The target is a bacterial Phage-Barnase-EndoU-ColicinE5/D-RelE like nuclease 3 domain-containing protein.

Target sequence: MHESVLSRNGVPIRLTDERWAHITEEHCELAGMRLEALETVSNPSRILAGGDGELLAVREISANKHLVVVYREFENDGFIITAFLTSKTKSLNGRTQLWPS

Starting antibody Fv, numbered sequentially along each chain: VH: EVQLQESGPSLVKPSQTLSLTCSVTGDSVDNNFLSWIRKFPGNKLEYMGYIAYKGRKYYHPSLKSRISITRDTSKNQYYLQLNSVTTEDTATYYCASQQNGVWGAGTTVTVSS VL: DIVLTQSPATLSVTPGDSVSLSCRASQSVSINLHWYQQKSHESPRLLIKYATKLESGIPSRFSGSGSGTDFTLSINSVETEDFGMYFCQQQDNTLWTFGGGTKLEIK

All structures and binding outcomes here are computed predictions, with no measured affinities behind them.

## Mutant 1: heavy 54

Heavy Lys54Thr replaces a CDR-H2 lysine that rests against target Asn9. The mutant should bind the target more avidly than the starting design, and it becomes the running best.

Heavy Thr54 keeps the contact and adds a hydrogen bond to Asn9. Heavy Arg56 also bonds to the Asn9 backbone, while giving up its bond to target Asn76. A short hydroxyl side chain probably suits the nearby amide better than a long, flexible lysine does.

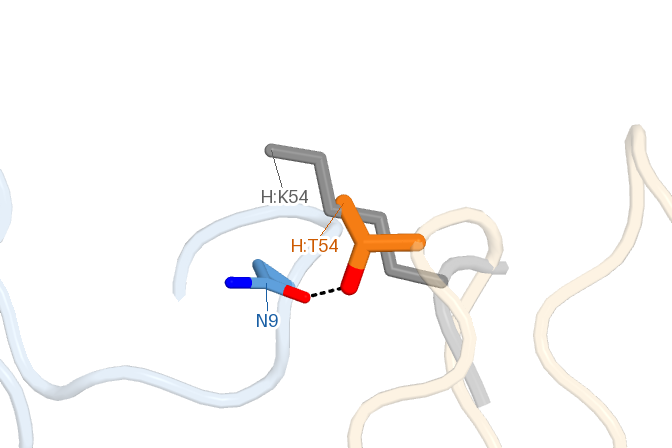
Heavy Lys54Thr beside target Asn9, with the old side chain gray, the new one orange and the target blue. The close-ups each come from a single predicted structure, whose polar contacts are dashed; the text goes by what most predictions agree on, which may be fewer bonds.

## Mutant 2: heavy 57, light 32 and 55

In heavy Lys57Thr + light Asn32Leu + light Glu55Leu, only light Asn32 starts in steady contact with the target. From CDR-L1, it hydrogen-bonds to the backbone of target Ser4 and touches Val5. According to the prediction, these mutations make the binder far worse at holding the target.

No reliable bound structure emerges. Leucine cannot reproduce the asparagine's side-chain hydrogen bond, which may matter, but the three effects cannot be separated.

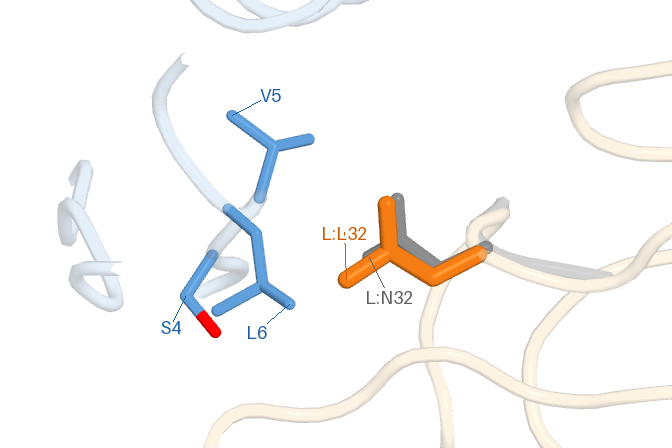
Light Asn32Leu near target Ser4, Val5 and Leu6, with the mutant superimposed on the earlier pose.

## Mutant 3: light 50 and 92

Light Tyr50Phe + Asp92Phe changes two loops. Tyr50, in CDR-L2, lies against target Glu39, Ser42 and Asn43 and hydrogen-bonds to Ser42, while Asp92, in CDR-L3, grazes target Ser4 and Leu6. The variant shows much poorer predicted binding than the running best.

Its placement on the target is uncertain. Both mutations remove polar groups, and either the missing hydroxyl or the added ring could be responsible.

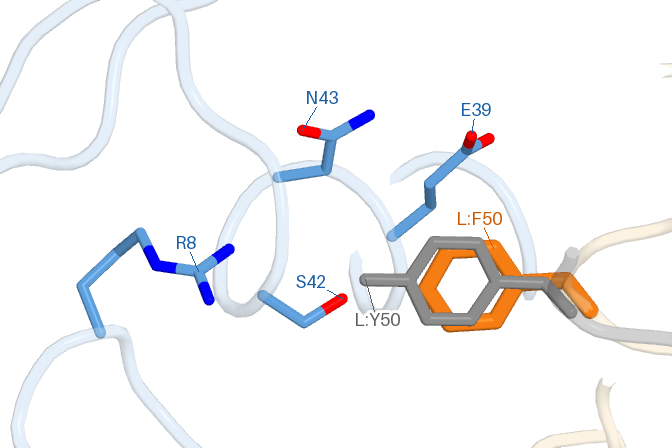
Light Tyr50Phe near target Arg8, Glu39, Ser42 and Asn43, overlaid on the earlier pose.

## Mutant 4: heavy 54 and 57, light 32

Heavy Thr54Lys + heavy Lys57Thr + light Asn32Leu replaces the threonine bonded to target Asn9, a lysine with no steady contact, and the asparagine bonded to target Ser4. This mutant should bind far less avidly than the running best.

Again the model finds no dependable pose. The reversion undoes an earlier gain, and the other two mutations recur from mutant 2, which casts suspicion on that pair without distinguishing between them.

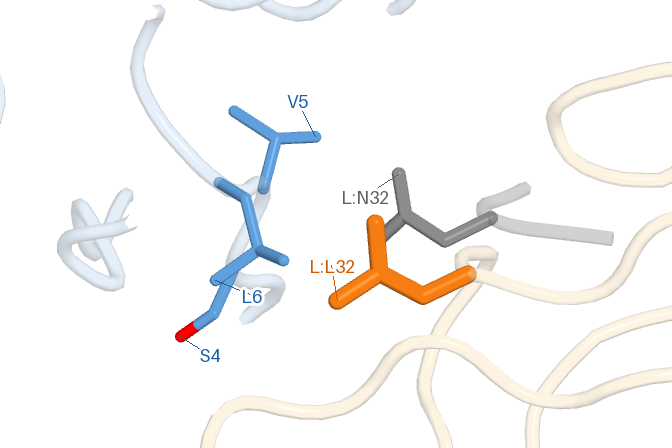
Light Asn32Leu with target Ser4, Val5 and Leu6.

## Mutant 5: light 31 and 93

Light Ile31Val + Asn93Thr shortens an isoleucine that contacts target Val5 and Leu35 and replaces an asparagine that brushes target Leu6. The prediction is that the binder becomes worse at holding the target.

Light Val31 only skims target Glu3, and light Thr93 has no steady partner. Heavy Asn31 also loses a hydrogen bond to target Ser101, and light Tyr50 its packing against target Ser42. Reduced hydrophobic contact is a plausible cause, although neither mutation is tested alone.

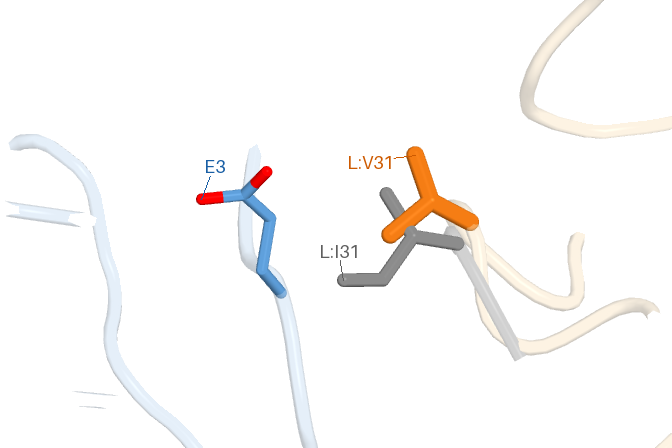
Light Ile31Val near target Glu3, with the previous binder superimposed on the new pose.

## Mutant 6: heavy 100

Heavy Asn100Asp puts a negative charge at a CDR-H3 position with no steady target contact. The variant shows essentially unchanged predicted binding and is not carried forward.

The aspartate just reaches target Arg8 but forms no salt bridge. Opposite charges apparently offer little when they meet so loosely.

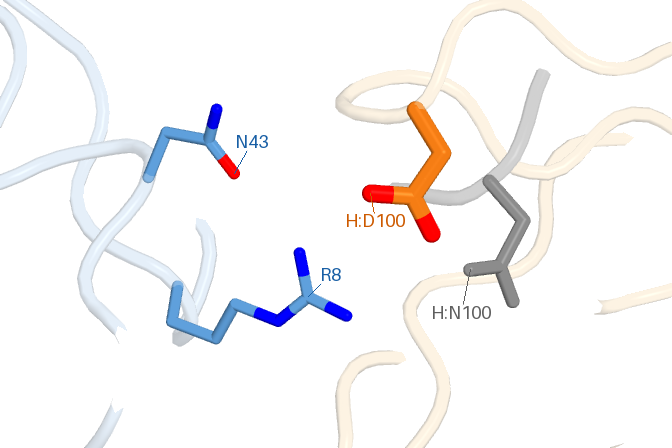
Heavy Asn100Asp near target Arg8 and Asn43.

## Mutant 7: heavy 50, light 32

Heavy Tyr50Asp + light Asn32Ser replaces a CDR-H2 tyrosine that grazes target Gly10 and the asparagine that engages target Ser4 and Val5. The mutant should bind more avidly than the running best, and takes its place.

Light Ser32 preserves the hydrogen bond to the Ser4 backbone, while heavy Asp50 has no steady contact. Light Tyr50 now meets target Val5 and heavy Arg56 regains its bond to target Asn76, though heavy Phe33 leaves target Arg8. The smaller side chains may let the surfaces settle together better, but the gain belongs to the pair.

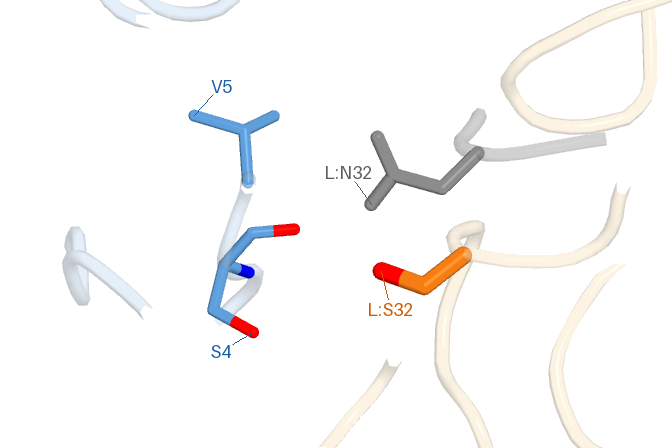
Light Asn32Ser beside target Ser4 and Val5.

## Mutant 8: light 32

Light Ser32Met replaces the serine bonded to the target's Ser4 backbone. According to the prediction, this makes the binder worse at holding the target.

Methionine lies against target Glu3 and Val5 without that bond. Also lost are the salt bridge from light Lys53 to target Glu39 and the hydrogen bond from light Asp92 to Ser4. New contacts, including bonds from heavy Asn31 to target Arg8 and from light Ser30 to Glu3, do not compensate. The site seems to prefer a small polar residue to a long nonpolar one.

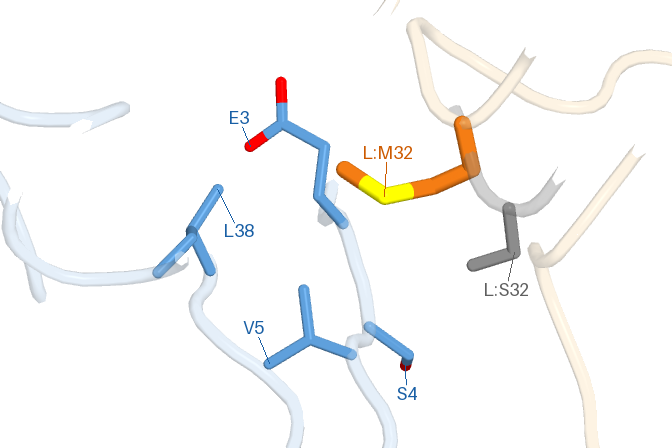
Light Ser32Met among target Glu3, Ser4, Val5 and Leu38.

## Mutant 9: heavy 53, light 30

In heavy Tyr53Leu + light Ser30Thr, the CDR-H2 tyrosine being replaced nestles against target Arg8, Asn9 and Trp99, whereas the serine only brushes target His2, Glu3 and Ser4. The variant shows far poorer predicted binding.

The complex cannot be modelled with confidence. Loss of the broad aromatic face is the likelier explanation, though a contribution from the threonine cannot be excluded.

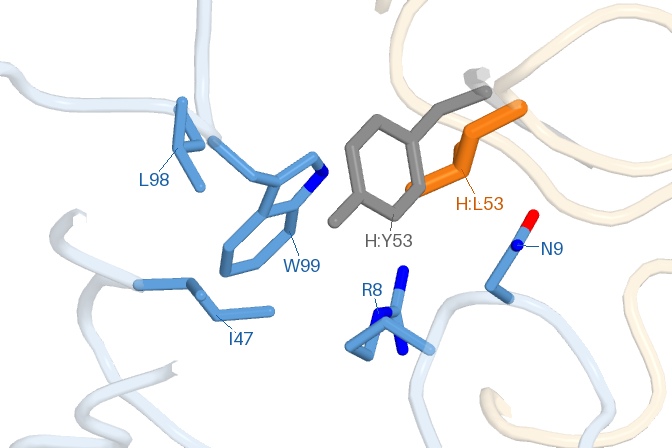
Heavy Tyr53Leu with target Arg8, Asn9, Ile47, Leu98 and Trp99.

## Mutant 10: heavy 33

Heavy Phe33Tyr adds a hydroxyl to a CDR-H1 ring that sits against target Asn9 and Gly10. The mutant should bind much less avidly than the running best.

The tyrosine keeps only the Gly10 contact, and light Tyr50 picks up target Leu35. These modest shifts do not explain so large a drop. The site may lack room for the hydroxyl, or bury it without a partner.

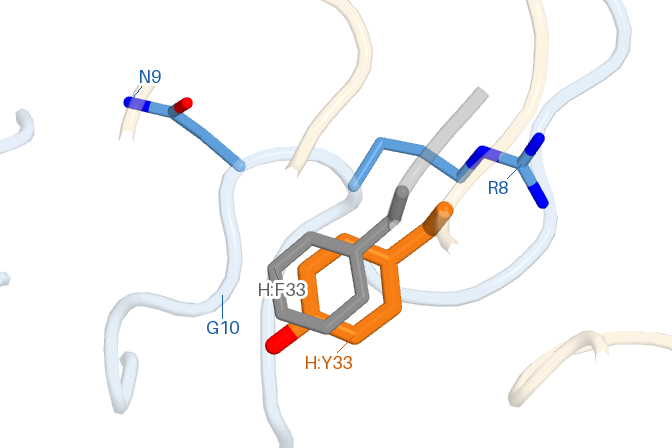
Heavy Phe33Tyr beside target Arg8, Asn9 and Gly10.

## Mutant 11: heavy 52

Heavy Ala52Gly removes a CDR-H2 methyl group that contacts target Asn9. According to the prediction, the binder becomes better at holding the target, so this is the new running best.

Glycine itself hardly meets Asn9, and heavy Arg56 stops packing against it. However, the backbones of heavy Tyr53 and Thr54 now hydrogen-bond to Asn9, and light Ser32 gains a further bond to target Ser4. The extra room or flexibility probably lets the loop's main chain close around the asparagine.

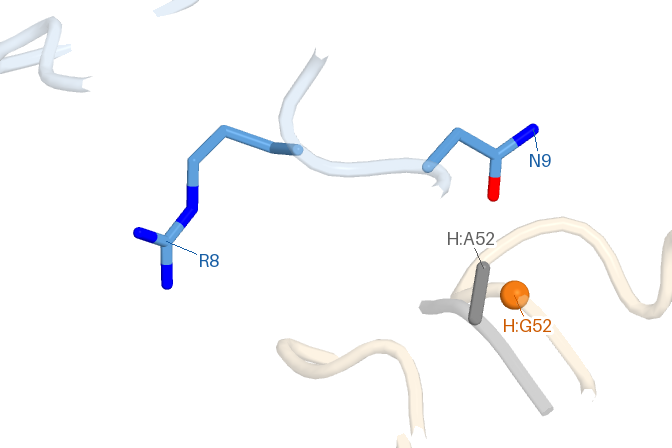
Heavy Ala52Gly next to target Arg8 and Asn9.

## Mutant 12: heavy 100, light 92

Heavy Asn100Asp + light Asp92Tyr replaces an asparagine that skims target Arg8 and an aspartate now hydrogen-bonded to target His2 and Ser4. The variant shows poorer predicted binding.

Heavy Asp100 remains marginal. Light Tyr92 bonds to and leans on His2 but loses Ser4, and light Ser32 also gives up a bond to Ser4. Because heavy Asn100Asp was neutral in an earlier background, the bulky tyrosine is the more probable cause.

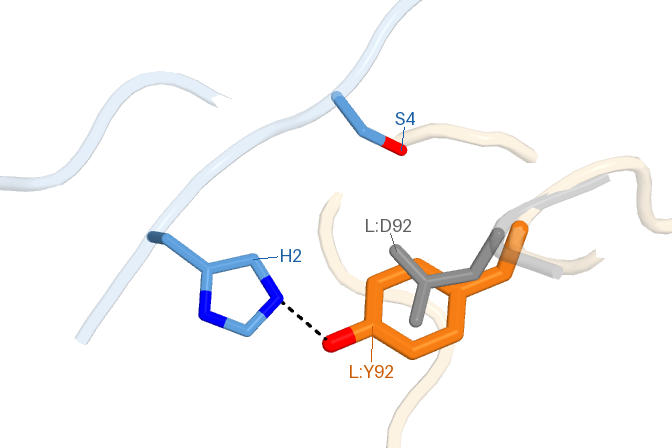
Light Asp92Tyr with target His2 and Ser4.

## Mutant 13: light 32 and 50

Light Ser32Leu + Tyr50Ser alters the serine bonded to target Ser4 and the tyrosine that now touches target Val5 and bonds to the Leu6 backbone. The mutant should bind less avidly than the running best.

Light Leu32 makes only packing contacts with Ser4 and Val5, and light Ser50 has no steady partner. Both positions lose their hydrogen bonds to this target strand, which probably accounts for the decline.

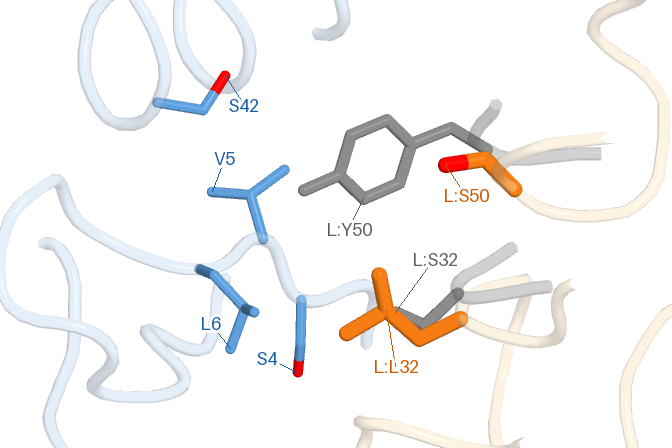
Light Ser32Leu + Tyr50Ser near target Ser4, Val5, Leu6 and Ser42.

## Mutant 14: heavy 50, light 92 and 93

Heavy Asp50Tyr + light Asp92Tyr + light Asn93Ser replaces an aspartate without steady contacts, the aspartate bonded to target His2 and Ser4, and an asparagine grazing target Pro12. According to the prediction, the binder becomes far worse at holding the target.

No trustworthy pose is obtained. This fits the earlier difficulties with aromatic rings at light 92, but the other mutations may share the blame.

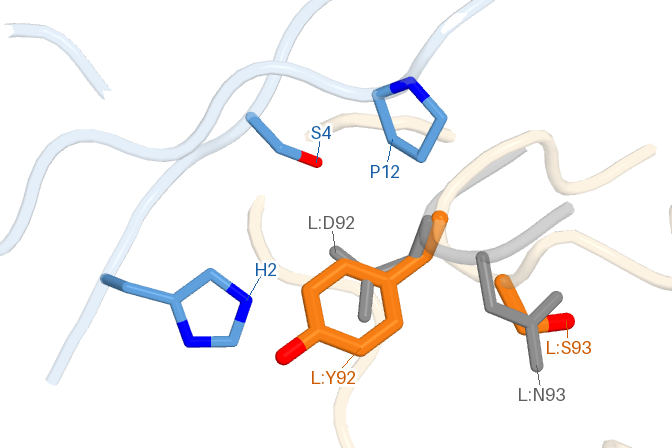
Light Asp92Tyr + Asn93Ser near target His2, Ser4 and Pro12, overlaid on the earlier pose.

## Mutant 15: heavy 32 and 33, light 31

Heavy Asn32Gln + heavy Phe33Leu + light Ile31Tyr changes the first CDR of each chain. The asparagine brushes target Arg8, the phenylalanine contacts target Asn9 and Gly10, and the isoleucine rests on target Glu3. The variant shows better predicted binding and becomes the running best.

Heavy Gln32 has no steady contact, and heavy Leu33 retains Asn9 and Gly10. Light Tyr31 lies along target Met1 and His2 and bonds to the Met1 backbone. Heavy Tyr53 gains packing against target Ile47, and heavy Arg56 against Asn9. These additions appear to outweigh the loss of the bonds from light Ser32 and Asp92 to target Ser4, although no single mutation can be credited.

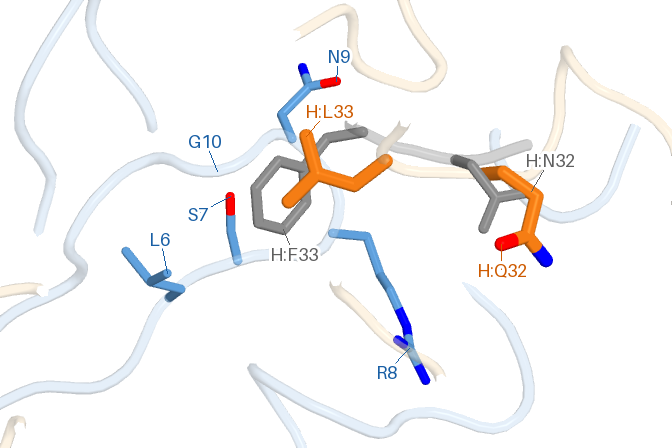
Heavy Phe33Leu + Asn32Gln beside target Leu6, Ser7, Arg8, Asn9 and Gly10.

## The resulting design

Mutant 15 is the best overall, with a confidently modelled interface and far better predicted binding than the start. It carries heavy Asn32Gln + Phe33Leu + Tyr50Asp + Ala52Gly + Lys54Thr and light Ile31Tyr + Asn32Ser.

Final sequence: VH: EVQLQESGPSLVKPSQTLSLTCSVTGDSVDNQLLSWIRKFPGNKLEYMGDIGYTGRKYYHPSLKSRISITRDTSKNQYYLQLNSVTTEDTATYYCASQQNGVWGAGTTVTVSS VL: DIVLTQSPATLSVTPGDSVSLSCRASQSVSYSLHWYQQKSHESPRLLIKYATKLESGIPSRFSGSGSGTDFTLSINSVETEDFGMYFCQQQDNTLWTFGGGTKLEIK

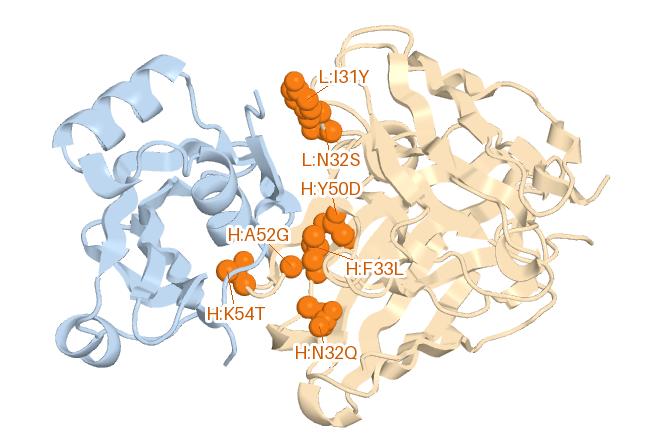
The final complex, with the target pale blue, the binder pale orange and side chains that differ from the start as orange spheres.

The predictions favor a close fit around target Asn9, with glycine at heavy 52, a short hydrogen-bonding residue at heavy 54 and a nonpolar side chain at heavy 33. Heavy Tyr53 supplies an aromatic face that extends to target Ile47 and Trp99. On the flanks, heavy Arg56 bonds to target Glu75 and Asn76, and heavy Asn31 to the target's C-terminal residues.

Along the target's N-terminal segment, the favored light chain has tyrosines at 31 and 50 that combine packing with bonds to the target backbone. Light Gln91 and Trp96 cover target Leu6, and light Lys53 pairs with target Glu39. Small polar residues appear to suit light 32 and 92, even though their bonds to target Ser4 are dispensable.

The clearest changes to avoid are tyrosine at heavy 33 and methionine at light 32. On the weaker evidence of combined mutations, the predictions also disfavor leucine at light 32, aromatic rings at light 92, and replacing heavy Tyr53 or light Tyr50.